# Mutating the loops of a nanobody against Rrp4

The starting design is a 125-residue nanobody (VHH) modelled against Rrp4, an exosome complex component from Methanocella. It sits across a set of strands and their neighbouring loops, on a surface rich in acidic side chains.

Target sequence: MDMEREIVVPGDMLGEDPKLAGIGTYVQDGRVYSANYGLVDRRTNIKVIPLSGRYIPARGDLVIGKIVDMTFSNWFADINSPYEGMLHISEFPERVDPANMGKYLHIGELIIARVEDVDPTMKVELTMRDEHLRILKQGRVIDISHVKIPRVIGRNGSMISMLKKDLNVSIFVGQNGRIWMKGDDKYVDLAIRTVFKIEREAHTSGLTDKIKEYISTELEQLRNTT

Starting design: QVQLVESGGGSVQAGGSLRLSCAASGSTRRINLMGWFRQAPGKEREGVAALNINSGSTYYADSVKGRFTVSLDNAKNTVYLQMNSLKPEDTALYYCAAGPGFKKGGLDPLYYDYWGQGTQVTVSA

Predicted starting complex, target first:
């Protein structure tokens, strides 16, 4: 069951408990208001996710990040957002010697991480200490609009399952709009084209059947070429 | 590229007070915590007091609660440690530290990226 998806505009009143005010909101006269045009998310506190613009991290999100900097005890990742993610050495799945952080993760590497926490000033903490969170050493990554990610996944995962099965590729879909794919190059190329087709046509009816037909036709063509 | 400069250390009799200052300069955009640590001869460095510079949340070691107060002057990028009712056990080299952490790591030195040179506090009986 999906969370309620409510669109709000700047100045909409979202709640009456100032302690719940989160990202994309402001407090005035003891009430919480939207600061943005976006989707309201009330899972932990009251947040507004902008519909236009870039990905805004929320606690629990699975993201693909690119390491862009490191300090004595932290890596910093570009997570396809105005806000960078911070990965503390204690959140790496192995014990890290601070003197040798680059041995474990170097600048330029891609990771699957979970947003562990976001504070009211949009400081974002990441973790890799969970099953399936890892360094991406191989494969290809593309970017799509983060608001179209639910359509790529589909109801109960139906669209993404079809892509994985029919194309025989591994796919990880980051909620920040990054999608990682691994497999035979020609099928990964088809997977990429298919994802962009889903993004372009995300609002149309019967899209799942259209995509299934598109994949079938393209696979037949790939099998007949040498 | 953050520099931290401590001042205000010195010698005082037990029961006296001192106020330490720590000025931060440089690229401070990632700084969320500032705090005070201390190290007595032959002992490990320990957290004393810290504050989240964005939320105002404060953290104190049990040994200093009620006696020490950490505060912030945003206009000067300066954190203070007001130390009252000083004891000989408070004698140590006091370090200012800064880092990007927020909910976790208040008095844990592993969450601090930048460190000052330290200022000596000596409390005589």
């Amino acid at each position: 069951m999906d969370m309620e998806r409510e669109i709000v505009v700047p100045g909409d009143m979202l709640g009456e408990d100032p302690k719940l005010a989160g990202i994309g909101t402001y407090v005035q006269d003891g009430r919480v208001y939207s600061a943005n045009y976006g989707l309201v998310d009330r899972r932990t506190n009251i947040k507004v996710i902008p519909l236009s613009g870039r990905y805004i991290p929320a606690r629990g999100d699975l993201v693909i990040g690119k390491i862009v900097d490191m300090t004595f005890s932290n890596w910093f990742a570009d997570i396809n957002s105005p806000y960078e993610g911070m990965l503390h050495i204690s959140e790496f799945p192995e014990r890290v010697d601070p003197a040798n952080m680059g041995k474990y993760l170097h600048i330029g590497e891609l990771i699957i991480a979970r947003v562990e926490d976001v504070d009211p000033t949009m400081k974002v903490e990441l973790t890799m200490r969970d099953e399936h969170l890892r360094i991406l050493k191989q494969g290809r990554v593309i970017d799509i609009s983060h608001v179209k990610i639910p359509r790529v996944i589909g109801r109960n995962g139906s669209m993404i399952s079809m892509l994985k099965k029919d194309l025989n590729v591994s796919i990880f879909v980051g909620q920040n709009g990054r999608i990682w794919m691994k497999g035979d190059d020609k099928y990964v190329d088809l997977a990429i084209r298919t994802v962009f087709k889903i993004e372009r046509e995300a609002h149309t009816s019967g899209l799942t059947d259209k995509i299934k037909e598109y994949i079938s036709t393209e696979l037949e063509q790939l099998r007949n070429t040498t | 590229q953050v520099q931290l400069v401590e001042s205000g250390g010195g010698s005082v009799q037990a029961g006296g007070s001192l106020r330490l200052s720590c000025a931060a300069s440089g690229s401070t955009r990632r700084i969320n915590l500032m705090g005070w640590f201390r190290q007595a001869p032959g002992k490990e460095r320990e957290g004393v007091a810290a504050l989240n510079i964005n939320s105002g949340s404060t953290y104190y070691a049990d040994s200093v609660k009620g006696r020490f107060t950490v505060s912030l002057d945003n206009a000067k990028n300066t954190v203070y440690l007001q130390m009252n009712s000083l004891k000989p056990e408070d004698t140590a080299l006091y370090y200012c530290a800064a880092g990007p952490g927020f909910k976790k790591g208040g008095l844990d030195p592993l969450y601090y990226d930048y460190w000052g040179q330290g200022t000596q506090v000596t409390v005589s009986a």

Numbering runs sequentially along each chain and follows no antibody scheme. Structures and outcomes are computed rather than measured, each effect coming from a comparison of predicted interfaces.

In CDR1, R29 forms a salt bridge with target E84, and R30 with target D69 and E84. In CDR2, N54 rests against target T121. CDR3 supplies the rest: P100 lies on target F76 and M86, F102 and K103 meet the area around target D117, and L110, Y111 and D113 cover target T71, S73 and H88 to S90. Each step is compared with the parent, the best design so far.

## Step 1: K103G

K103G leaves predicted binding about level, and the parent stays. Glycine gives up this CDR3 position's packing and salt bridge with target D117, while binder K104 picks up a salt bridge with target E125. The neighbouring lysine may be compensating.

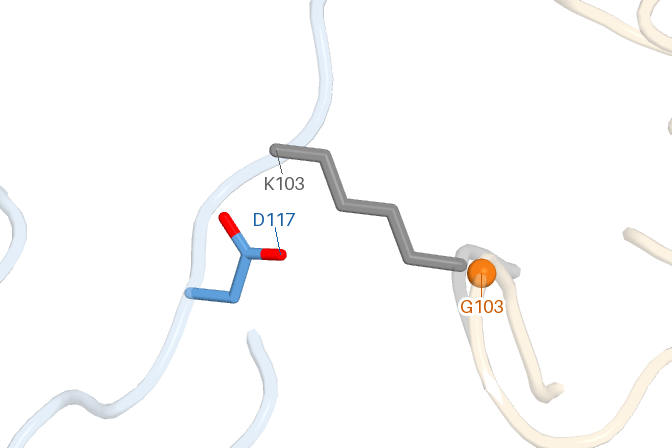
K103G beside target D117, with the old side chain in gray, the new one in orange and the target in blue. Only one of the repeated predictions is pictured each time, with dashes for its possible hydrogen bonds; the discussion ignores those that don't recur across predictions.

## Step 2: F102R and K103Y

Together, F102R and K103Y make a poorer predicted binder and are dropped. In the parent, F102 lies against target D117, D119, K123 and E125, and K103 pairs with target D117. The variant cannot be placed reliably, so its contacts are unknown. Either mutation, or both, could be responsible.

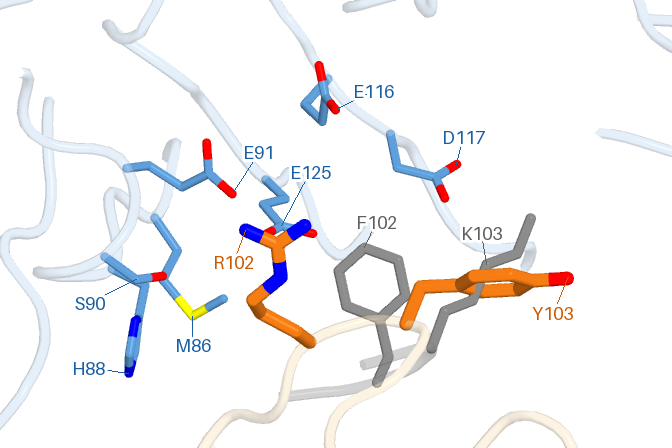
F102R and K103Y laid onto the parent's pose, near target residues including M86, H88, D117 and E125.

## Step 3: R29Y

R29Y makes no appreciable difference to the prediction and is not kept here. Tyrosine loses the salt bridge with target E84 but retains the backbone hydrogen bond to target K123. The charge at this CDR1 position appears dispensable, perhaps because binder R30 also pairs with that glutamate.

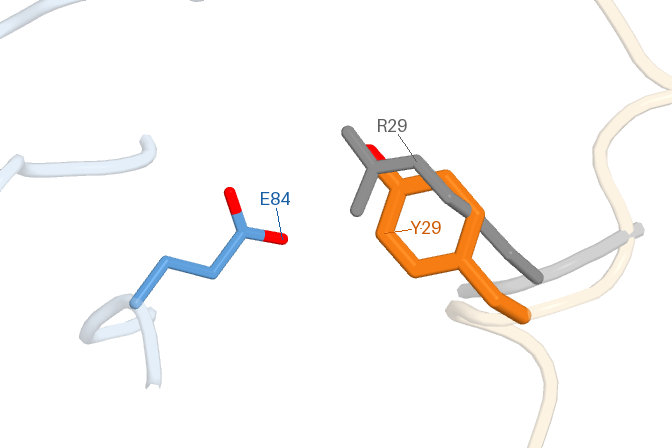
R29Y beside target E84.

## Step 4: R30M

R30M is a predicted loss, so the arginine stays. R30 packs against target D69 and F76 and forms salt bridges with target D69 and E84. Methionine offers a long chain but no charge for those carboxylates. That is a plausible cause, although the variant's pose is too uncertain to confirm it.

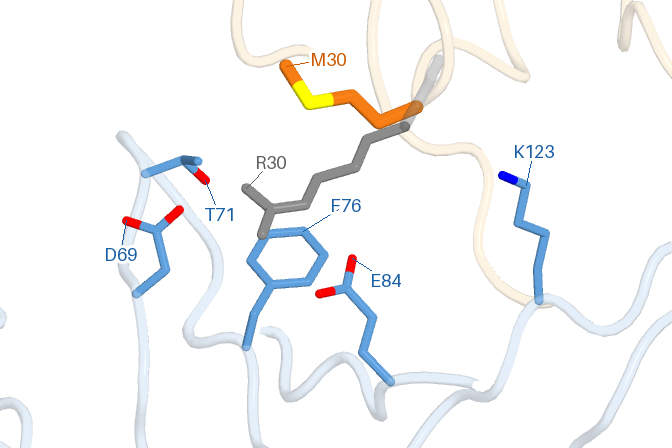
R30M laid onto the parent's pose, among target D69, T71, F76, E84 and K123.

## Step 5: S55G

With S55G, predicted binding is essentially unchanged, and the parent is retained. Neither serine nor glycine at this CDR2 position keeps up a contact with the target. Elsewhere, binder F102 gains packing against target V118 and binder L110 loses it against target I89, with no evident net effect.

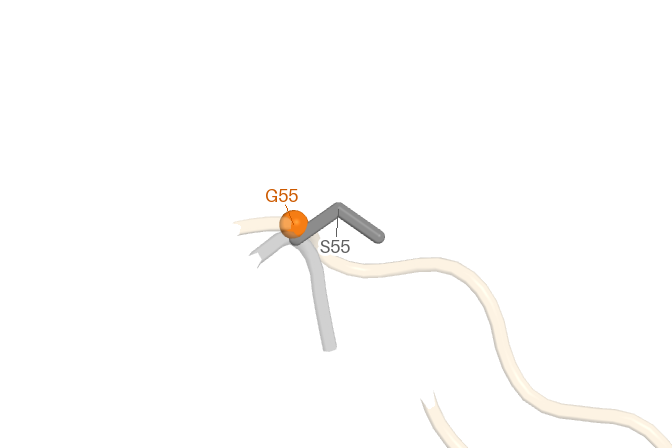
S55G, with no target residue near enough to draw.

## Step 6: D113N

D113N comes out even with the parent and is set aside. The CDR3 aspartate packs against target T71 and hydrogen-bonds to target T71 and S73. Asparagine has a similar shape and could make such bonds without a charge, but the modelled pose is not dependable enough to show whether it does.

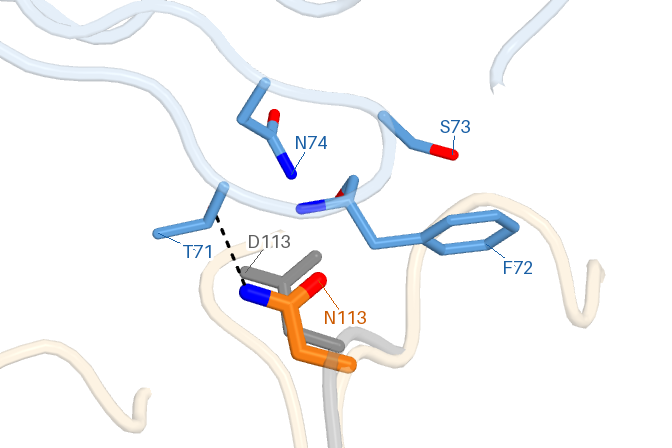
D113N beside target T71, F72, S73 and N74.

## Step 7: R29S

R29S brings neither a predicted gain nor a loss and is not adopted. Like tyrosine, serine keeps the backbone hydrogen bond to target K123 and gives up the salt bridge with target E84. Very different side chains fare alike here, which suggests that the side chain contributes little.

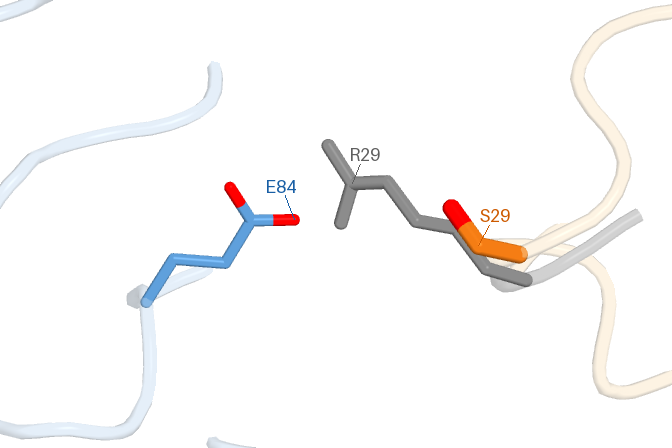
R29S beside target E84.

## Step 8: K103R

K103R gives a better predicted binder, which becomes the parent. Lysine pairs with target D117 alone. Arginine still packs there, but also lies against target E116, forms salt bridges with target E91, E116 and E125, and makes a backbone hydrogen bond to target E125. Next door, binder F102 adds packing against target V118 and V124 and its own backbone bond to target E125.

The broad guanidinium group can engage several carboxylates at once, which probably helps seat this version of the loop on the acidic patch.

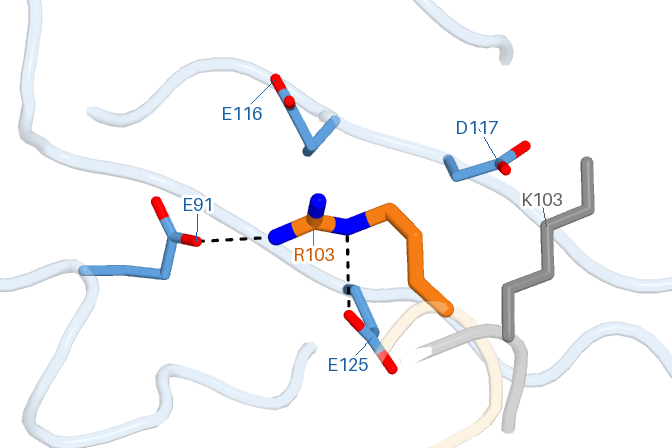
K103R among target E91, E116, D117 and E125.

## Step 9: N32D and R103Y

Combining N32D with R103Y produces a large predicted loss, and both are discarded. In the parent, N32 of CDR1 only grazes target D119 and K123, while R103 engages the acidic patch. No trustworthy pose emerges for the variant. Removing a positive charge and adding a negative one probably suits this surface badly, but the two effects cannot be separated.

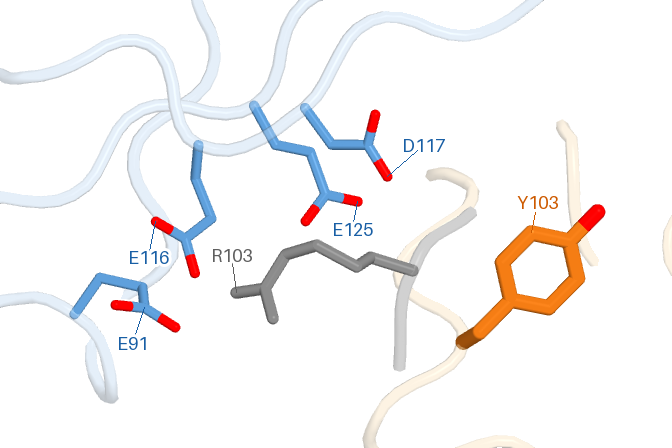
R103Y laid onto the parent's pose, among target E91, E116, D117 and E125.

## Step 10: P100Y and Y111S

The variant with P100Y and Y111S is a poorer predicted binder and goes no further. Y100 keeps proline's packing against target F76 and M86, reaches target K123 and hydrogen-bonds to the backbone of target V124. S111 loses tyrosine's contacts with target H88 and S90 and merely brushes target S73.

Binder F102 also loses packing against target D117 to D119, while binder R30 and D113 gain some against target D69 and T71, respectively. Losing the ring at 111 or proline's rigidity at 100 could each explain the result.

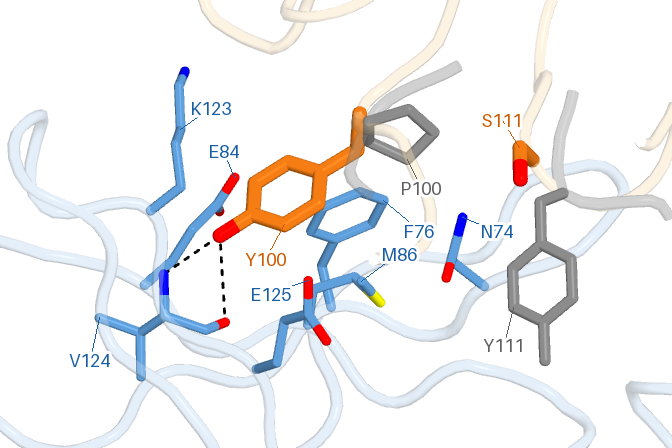
P100Y and Y111S, with target residues including F76, M86, K123 and V124.

## Step 11: G106K

G106K is a predicted gain and is carried forward. Neither residue at this CDR3 position makes a lasting target contact, so direct contacts do not explain it. Binder F102 trades target D117 and V118 for N74 and M86, binder P100 leaves target F76, and binder R30 gains packing against target D69. Replacing a flexible glycine may reshape the loop, and the added charge may suit the acidic surface.

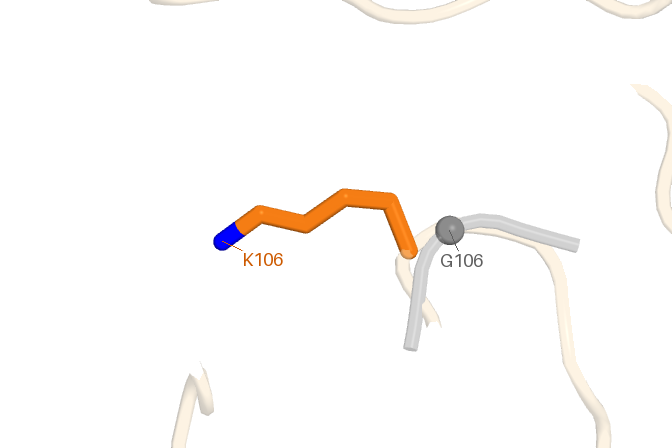
G106K, with no target residue close enough to show.

## Step 12: R29Y and L110G

R29Y with L110G yields a better predicted binder, and both enter the parent. Y29 only skims target E84 and K123, without arginine's salt bridge or backbone bond. G110 keeps the backbone hydrogen bond to target H88, but loses the one to target S73 and leucine's packing against target H88 and I89. Binder R103 loses packing against target E125.

These lost contacts do not account for a gain. R29Y alone is neutral in step 3, hinting that glycine lets CDR3 settle more comfortably, but that parent differs and L110G is never tested alone.

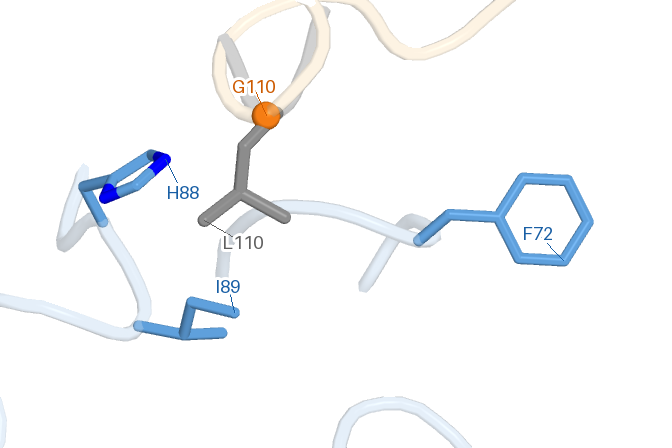
L110G beside target F72, H88 and I89.

## Step 13: N32Y

Predicted binding holds steady with N32Y, so the asparagine remains. Both side chains rest against target K123, and the larger ring finds no additional partner.

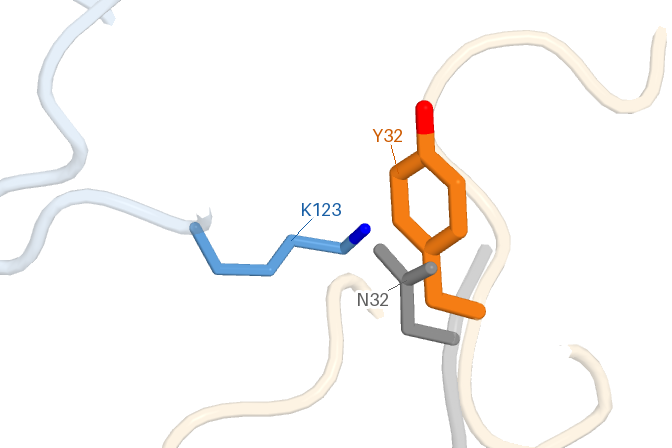
N32Y beside target K123.

## Step 14: Y111R

Y111R makes a much poorer predicted binder and is rejected. Arginine still touches target H88 but lacks tyrosine's hydrogen bond to target S90. This spot seems to favor an aromatic ring against the histidine with a hydroxyl placed for the serine, a reading also consistent with step 10.

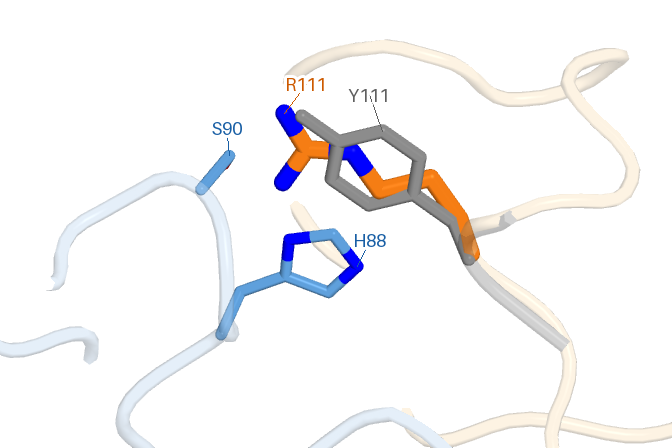
Y111R beside target H88 and S90.

## Step 15: R103K

The reversion R103K is about neutral in the prediction, and the parent keeps arginine. In this parent, R103 forms salt bridges with target E116 and D117. Lysine retains the contacts with target D117 and the backbone bond to target E125, but loses target E116 and sits near the like charge of target R59. Arginine's advantage in step 8 therefore seems to depend on the surrounding sequence, which has since changed.

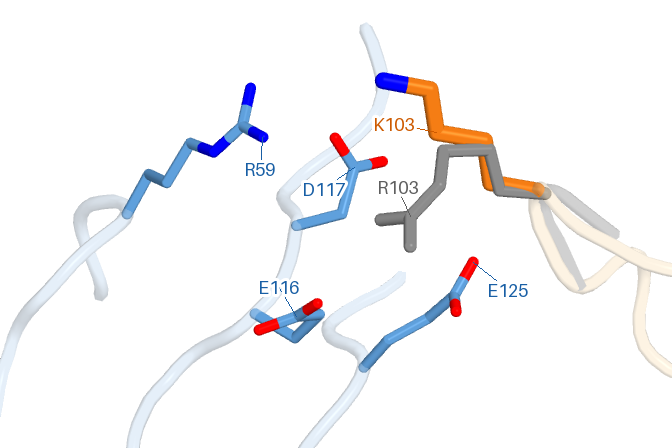
R103K among target R59, E116, D117 and E125.

## The final design

The best design comes from step 12 and carries R29Y, K103R, G106K and L110G. It is a far better predicted binder than the start, although confidence in its modelled interface is only moderate.

Final design: QVQLVESGGGSVQAGGSLRLSCAASGSTYRINLMGWFRQAPGKEREGVAALNINSGSTYYADSVKGRFTVSLDNAKNTVYLQMNSLKPEDTALYYCAAGPGFRKGKLDPGYYDYWGQGTQVTVSA

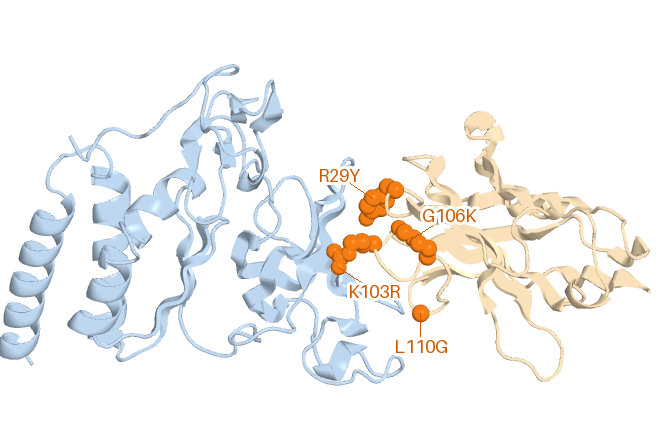
The whole final complex, with the target in pale blue, the binder in pale orange and the side chains that differ from the start as orange spheres.

## What this target wants from a binder

The predictions favor positive side chains facing the target's acidic groups: arginine at binder position 30 for target D69 and E84, and arginine at 103 for target E116 and D117, where lysine does about as well in the final loop. They also favor tyrosine at 111, against target H88 and S90.

Binder P100 and F102 provide nonpolar packing around target M86, though neither is mutated alone. Binder D113 hydrogen-bonds to target T71, S73 and N74, and asparagine is tolerated there. Lysine at 106 and glycine at 110, the latter tested only alongside R29Y, accompany predicted gains, possibly through loop shape. Binder positions 29, 32 and 55 are indifferent to the single mutations tried.

The predictions disfavor methionine in place of R30 and, strongly, arginine in place of Y111, so positive charge does not help everywhere. They also argue against the pairs F102R with K103Y, P100Y with Y111S, and especially N32D with R103Y, which makes the binder more negative opposite an already acidic surface.